Redesigning a nanobody against Gar1

The starting design is a nanobody modelled against Gar1, an H/ACA RNA-protein complex protein from Thermoprotei. None of these binders has been made or assayed, so all structures and outcomes are computed.

Target sequence: MRPIGKVRLFTRNKNLLVEAGEVPEIGEKVYDEKMAVVGYVYDVIGPVSAPFVLVKVDESRWKPEAFIGKILYWKGSPRRNGKKKRGVKTHVGR

Starting nanobody: DVQLVESGGGLVQPGGSLRLSCAASESIIRINAMAWYRQGPGEQRELVAVILSGGDIGYADSVKGRFTISRDNAKNMVYLLMSNLRPEDTAVYYCNRGWGEPWGQGTQVTVSS

This is the structural model for those sequences.
């Protein structure tokens, strides 16, 4: 598990804005400190020097306001010799 | 790429109001998120407010109930209406959009009696 960053605010529609040190790919699952699934990466906003990750929360399980000030996590990308390879065999095989 | 120019800052007394403007050089209709940030003296830059293309809005707790973000896609404008201003709102205010865009010059807001 790798930290994304600290939750700074939530929106009227219950999306979280996470001040990110690392930026996951859109669609990646997002976890709390207990490794429970919180939701997924919906979008990334802000400049490269200070990005925010927009997280869509599973509202049936969570109250978004409870995450303010908390750190959220992701699994990270697969590693390979410092260079990306594929996720599905055919597109990564190189 | 859209260039953004902030304006509307100034010196105001506590309790006063200001409206900040953010003019885009190109259409913003396809930009999902527009946001205001601020950086006070000796402080780190912080997110103040965000507005999404679908109308979803978020505010930092420190400004909730006092500030209003809005966007006018037809005019390529984003606004921050600031009410009941306090000395701790003194900062340079920045407008920004999605991933990859550099910071603009900002607009100075000073709240002082």
């Amino acid at each position: 598990m790798r930290p994304i960053g600290k939750v700074r605010l939530f929106t009227r529609n219950k999306n979280l804005l996470v001040e990110a040190g690392e930026v996951p790919e859109i669609g990646e699952k997002v976890y709390d400190e207990k490794m429970a699934v919180v939701g997924y990466v919906y979008d990334v906003i802000g400049p490269v020097s200070a990005p925010f990750v927009l997280v869509k929360v599973d509202e049936s399980r969570w109250k978004p306001e409870a995450f303010i000030g908390k750190i959220l996590y992701w699994k990270g990308s697969p590693r390979r010799n410092g260079k990306k390879k594929r996720g599905v065999k055919t597109h990564v095989g190189r | 790429d859209v260039q953004l120019v902030e304006s509307g800052g100034g010196l105001v007394q506590p309790g006063g109001s200001l409206r900040l403007s953010c003019a885009a050089s190109e259409s913003i209709i396809r930009i999902n998120a527009m946001a205001w940030y601020r950086q006070g003296p000796g402080e780190q830059r912080e997110l103040v407010a965000v507005i999404l293309s679908g109308g979803d809005i978020g505010y930092a707790d420190s400004v909730k109930g006092r500030f209003t973000i809005s966007r006018d896609n037809a005019k390529n404008m984003v606004y921050l209406l600031m009410s009941n201003l306090r000395p701790e709102d003194t900062a340079v205010y920045y407008c920004n959009r999605g991933w990859g865009e550099p910071w603009g010059q900002g607009t100075q807001v000073t709240v002082s009696s």

Numbering is sequential along each chain, not by an antibody scheme. The binder lies across the target's strands and neighbouring loops. In CDR2, D56 hydrogen-bonds to target T11 and N15 and the backbone of target R12 and N13, while I57 pairs its backbone with that of R12. Binder V50 rests on target L9 and L17, L52 on target L54, and framework L47 on target L9 and F52. A33 in CDR1 meets target I45, and W99 in CDR3 meets target P51. Mutations are always in the binder, and each mutant is compared with the working design, the best so far.

1. Q: What do D56Y and I57M do in CDR2? A: Predicted binding is greatly reduced. The model cannot place this mutant reliably. Tyrosine lacks the compact carboxylate that binder D56 offers target T11 and N15, a plausible cause, though I57M may contribute.

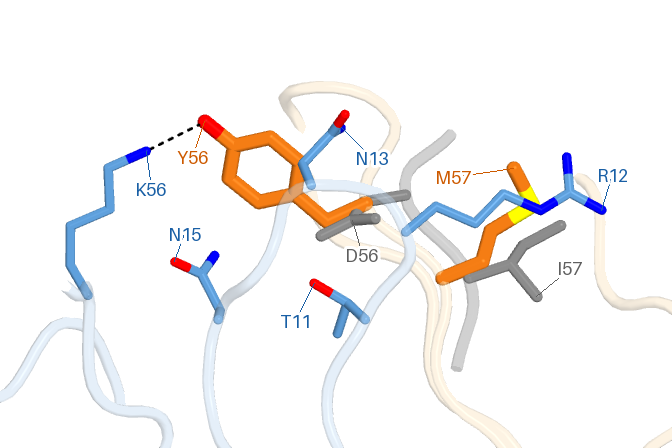
D56Y and I57M near target T11, R12, N13 and N15, with old side chains gray, new ones orange and target residues blue. Throughout, dashed lines are the polar contacts of just the one model drawn; the text goes by what most predictions agree on, which may be fewer bonds.

2. Q: How does the binder take G58N in CDR2 with G98H and G100R in CDR3? A: Predicted binding is sharply reduced. No dependable pose emerges. Binder G58 only grazes target L9, F10 and T11, G100 grazes target P47, and G98 has no steady partner. Replacing glycines adds bulk and restricts the backbone, and either could matter.

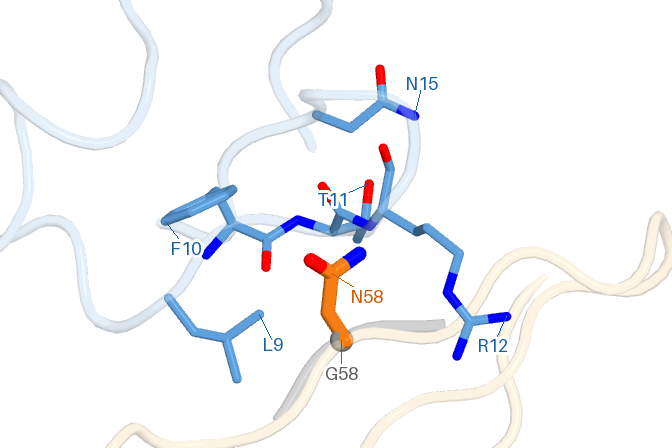
G58N, laid onto the earlier pose, near target L9, F10, T11 and R12.

3. Q: What about G58E alone? A: It leaves predicted binding much reduced. The pose again becomes uncertain, now through a single mutation. A charged side chain probably suits the largely nonpolar surface around target L9 and F10 poorly.

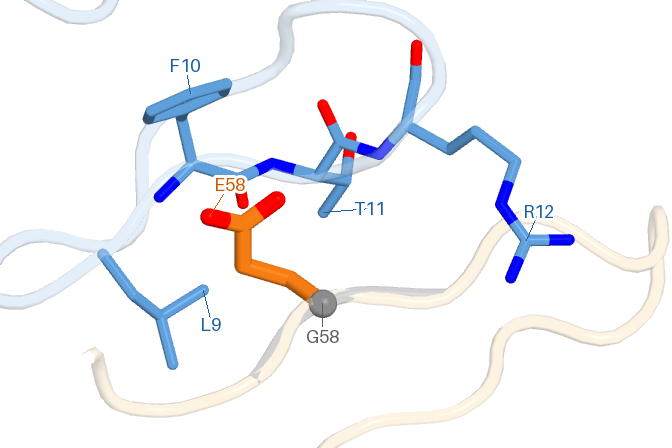
G58E, laid onto the earlier pose, beside target L9, F10, T11 and R12.

4. Q: What follows from N32H in CDR1 with D56H and Y59W in CDR2? A: Predicted binding is heavily reduced. The mutant has no trustworthy placement. Binder N32 and Y59 contribute little contact beforehand, so suspicion falls on losing the D56 hydrogen bonds, without proof.

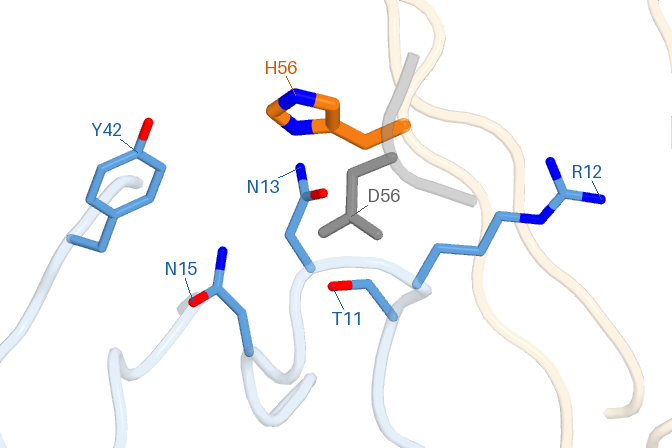
D56H among target T11, R12, N13 and N15.

5. Q: What does G98Y do by itself? A: Predicted binding is reduced. Binder G98 has no steady contact, and tyrosine merely brushes target G46. The contacts do not explain the loss; CDR3 may need glycine's flexibility here.

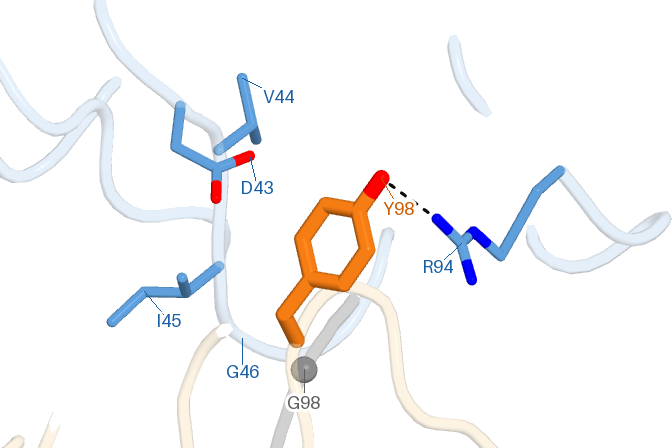
G98Y near target D43, V44, I45 and G46.

6. Q: How do I57Y and G58A fare in CDR2? A: Predicted binding is improved, and this becomes the working design. Binder Y57 retains the backbone pairing with target R12, adding packing and another hydrogen bond to it. A58 sets its methyl against target T11. The pose shifts: the backbone of binder A33 bonds to target D43, and framework Y37 meets target G46 and P47, while binder L47 and V50 leave target L9 and L17, respectively. Neither mutation can be credited alone.

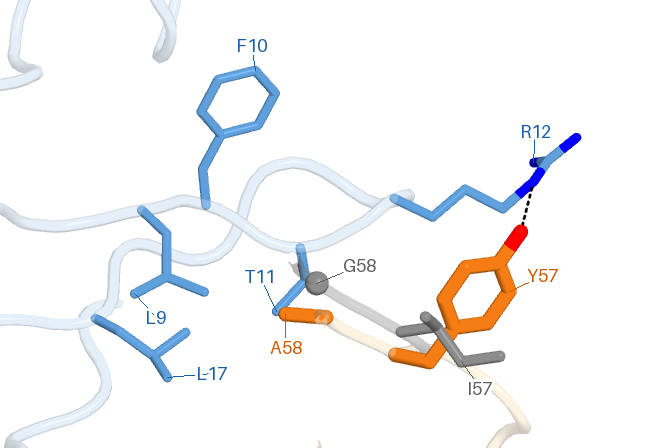
I57Y and G58A beside target L9, F10, T11 and R12.

7. Q: What happens with W99Y in CDR3? A: Predicted binding is essentially unchanged, and W99 stays. In the shifted pose, binder W99 lies against target V23, V44, I45, V48 and P51 and bonds to the backbone of V44, P47 and V48. Tyrosine keeps most of that packing but not those bonds. New backbone bonds from binder G98 and G100 to target G46 may compensate.

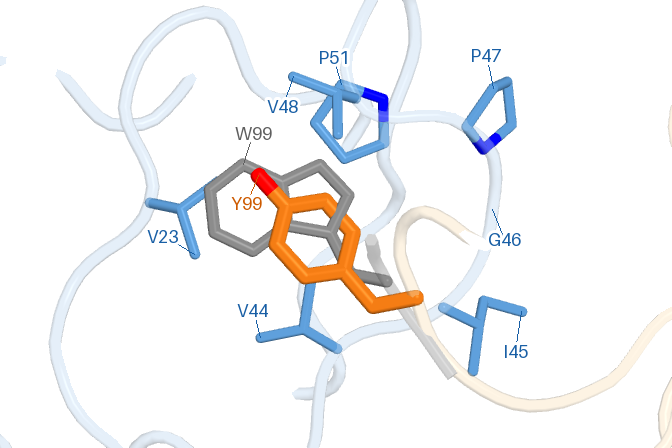
W99Y among target V23, V44, I45, P47, V48 and P51.

8. Q: What comes of N32F with G100A? A: Predicted binding is strongly reduced. Binder N32 now touches target Y42 and hydrogen-bonds to target D43; phenylalanine cannot donate that bond and finds no steady contact. Binder A33 also loses D43, and N96 loses its bond to target G46. Position 100 only skims the target before and after.

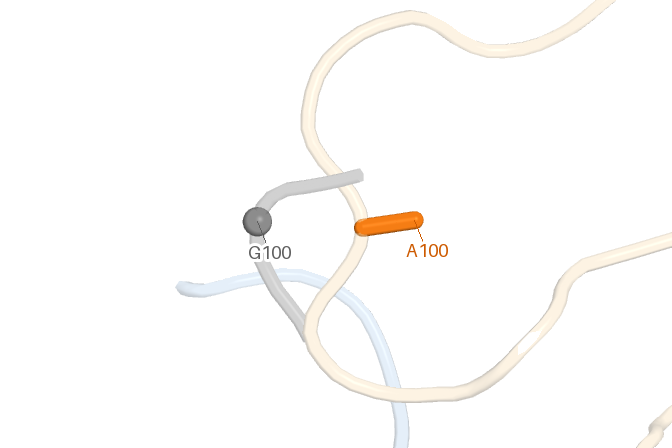
G100A, with the old binder laid onto the new pose and no target residue close enough to draw.

9. Q: And N32F with E101G in CDR3? A: Here too, predicted binding is greatly reduced. Binder F32 and A33 again miss target D43, and W99 loses its backbone pairing with target V44. Position 101 has no steady contact either way, so the shared N32F is the likelier cause.

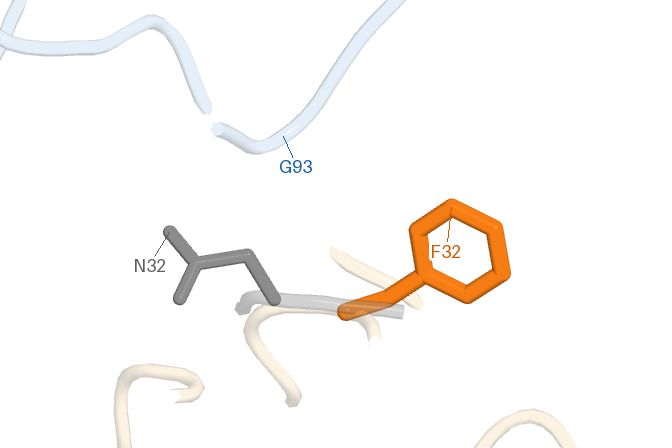
N32F, with the old binder laid onto the new pose, near target G93.

10. Q: What is the effect of N32E with W99I? A: The pair leaves predicted binding severely reduced. Binder E32 puts a negative charge beside target D43, replacing a hydrogen bond with likely repulsion. The smaller I99 keeps target V44, I45 and V48 but loses V23, P51 and tryptophan's hydrogen bonds. Both changes could hurt.

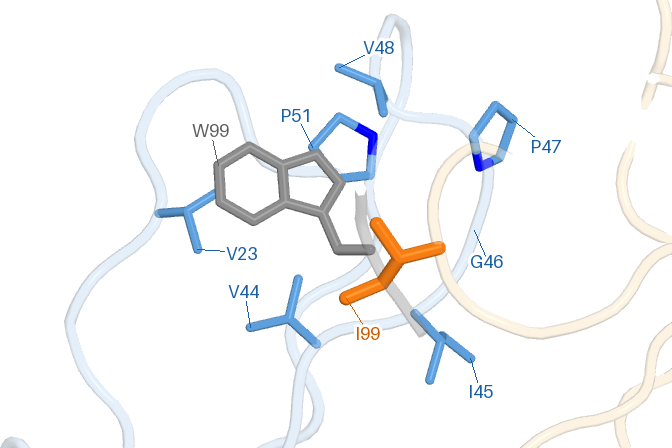
W99I among target V23, V44, I45, V48 and P51.

11. Q: How do A58M, N96Y and W99S work together? A: Predicted binding is reduced by a wide margin. Binder M58 reaches target L9, T11 and L17, and Y96 trades its bond to target G46 for packing on G46 and P47. However, S99 gives up tryptophan's packing, making just a backbone bond to G46, and binder D56 and Y57 lose their bonds to the backbone of target R12. The added packing apparently cannot cover these losses.

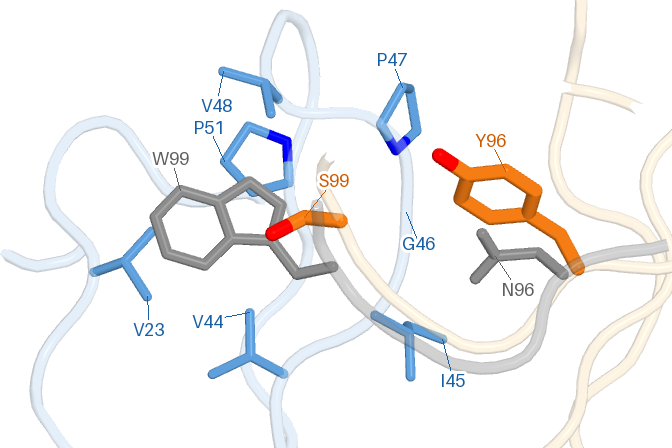
W99S and N96Y near target V44, I45, G46, P47, V48 and P51.

12. Q: What do D56V, Y57H and Y59F bring to CDR2? A: Predicted binding is drastically reduced. No convincing pose remains. Valine's side chain cannot hydrogen-bond to target T11 or N15, and binder Y57's hold on target R12 is at stake too. Every D56 replacement tried has lost the pose, though always alongside other mutations.

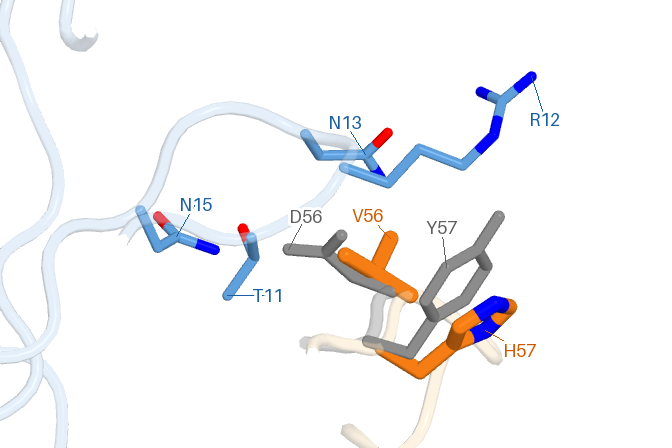
D56V and Y57H, laid onto the earlier pose, near target T11, R12, N13 and N15.

13. Q: What does L52T do in CDR2? A: Predicted binding is improved, and the working design takes up T52. Binder L52 presses on target Y42 and L54, whereas threonine only grazes Y42. Elsewhere, binder G100 gains a backbone bond to target G46. The smaller side chain may let the binder settle better, since local packing does not account for the gain.

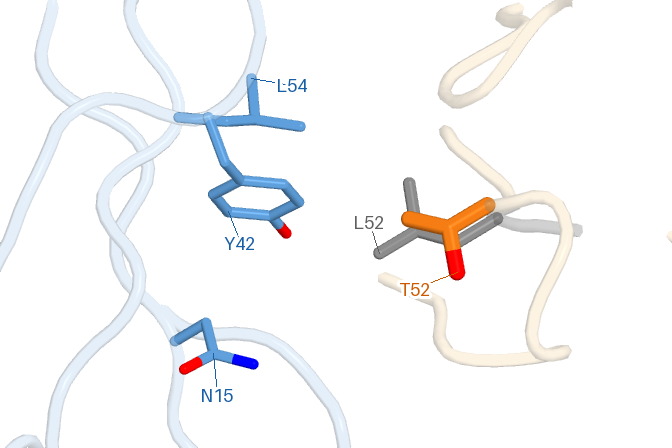
L52T near target N15, Y42 and L54.

14. Q: What about N32F and A33I with G100A? A: Predicted binding is reduced. Binder positions 32 and 33 both release target D43, and A100 lacks glycine's bond to target G46. The pose moves, with binder I33 against target I45 and F52, Y37 bonding to target E19, and L47 leaving target F52 for R8 and L9. These substitutes seem not to repay what is lost.

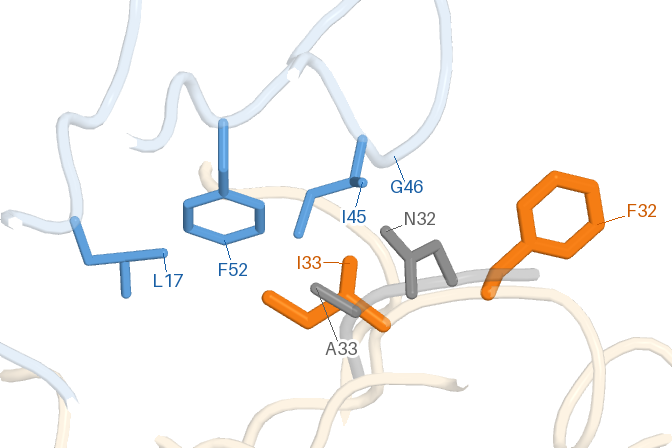
A33I and N32F, with the old binder laid onto the new pose, near target L17, I45, G46 and F52.

15. Q: How do Y57L, W99I and E101G fare? A: Predicted binding is much reduced. Binder L57 preserves the pairing and packing with target R12, and position 101 still has no steady partner. I99 loses target V23 and I45 along with tryptophan's hydrogen bonds, and binder N96 and G100 let go of target G46. The damage appears to centre on CDR3.

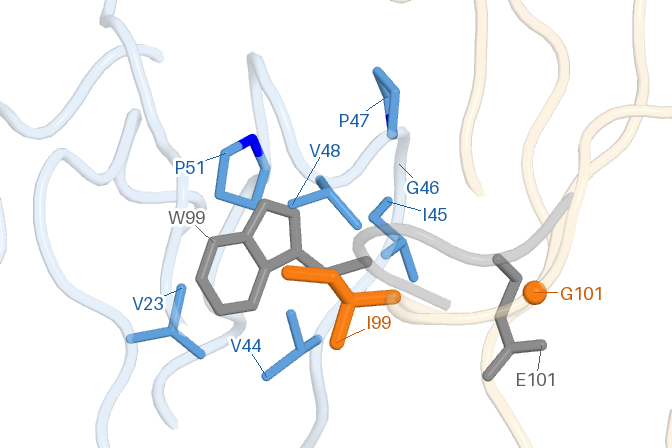
W99I and E101G, with target V23, V44, I45, V48 and P51.

16. Q: What results from Y57Q with W99L? A: Predicted binding is again steeply reduced. Binder Q57 holds target R12 well. L99 keeps the backbone pairing with target V44 but loses V23, I45 and the bonds to P47 and V48. This suggests that being hydrophobic is not enough at position 99.

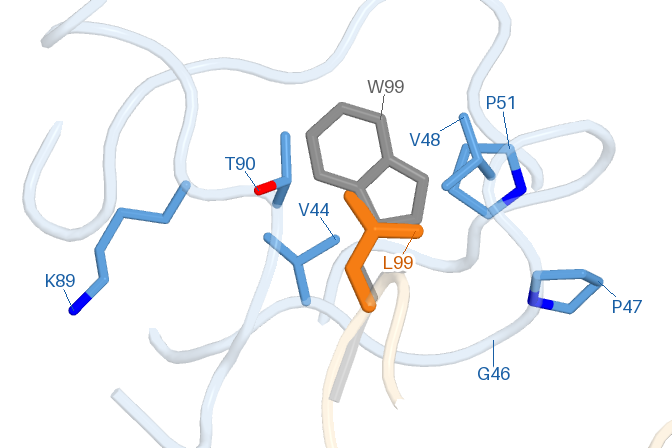
W99L near target V44, G46, P47, V48 and P51.

17. Q: What do V50I in CDR2 and N96V and G100K in CDR3 achieve? A: Predicted binding is improved, so all three are kept. Binder I50 stays on target L17 and exchanges target I45 for L54, a fitting hydrophobic partner. V96 and K100 only brush the target and lose their bonds to target G46, but binder G98 now pairs with that backbone. W99 gives up target I45 and its backbone bond to V44. The contacts do not reveal which mutation drives the gain.

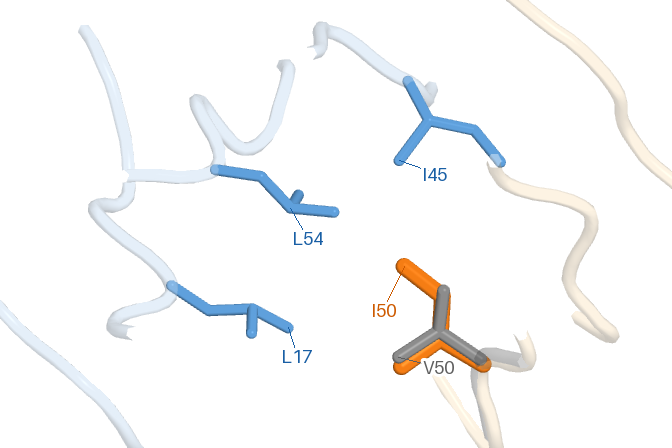
V50I beside target L17, I45 and L54.

The best design carries V50I, L52T, I57Y, G58A, N96V and G100K. Its predicted binding is greatly improved over the start, and its interface is modelled with confidence.

Final nanobody: DVQLVESGGGLVQPGGSLRLSCAASESIIRINAMAWYRQGPGEQRELVAIITSGGDYAYADSVKGRFTISRDNAKNMVYLLMSNLRPEDTAVYYCVRGWKEPWGQGTQVTVSS

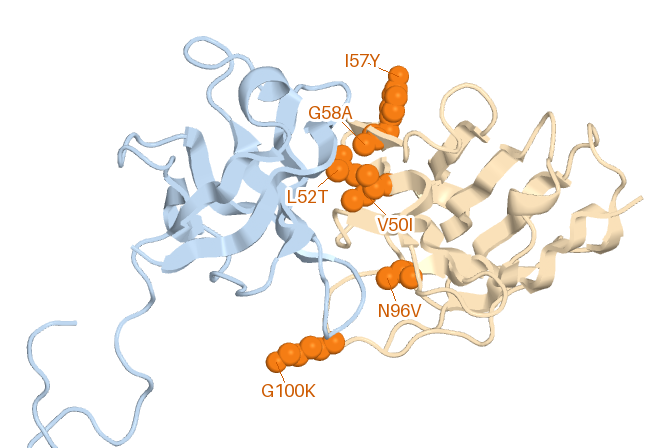
The final complex, with the target pale blue, the binder pale orange and side chains that differ from the start as orange spheres.

What does Gar1 want from a binder? Around target T11 to N15, the predictions favor aspartate at binder position 56, backbone pairing with target R12 from position 57, where tyrosine adds side-chain contact, and a small nonpolar alanine at 58. Target D43 is best met by a neutral hydrogen-bond donor, binder N32, and the backbone of A33. The patch formed by target V23, V44, V48 and P51 favors a large aromatic at binder 99, either tryptophan or tyrosine.

Between these anchors, the predictions favor hydrophobic I50 against target L17 and L54, threonine over leucine at binder 52, and glycine at 98 beside target G46. Framework Y37 and W103 cover target P47, and L47 covers target F52. They argue against glutamate at binder 58, phenylalanine or an acid at 32, tyrosine at 98, replacing D56, and small or aliphatic side chains at 99, although several of these cautions rest on combined mutations.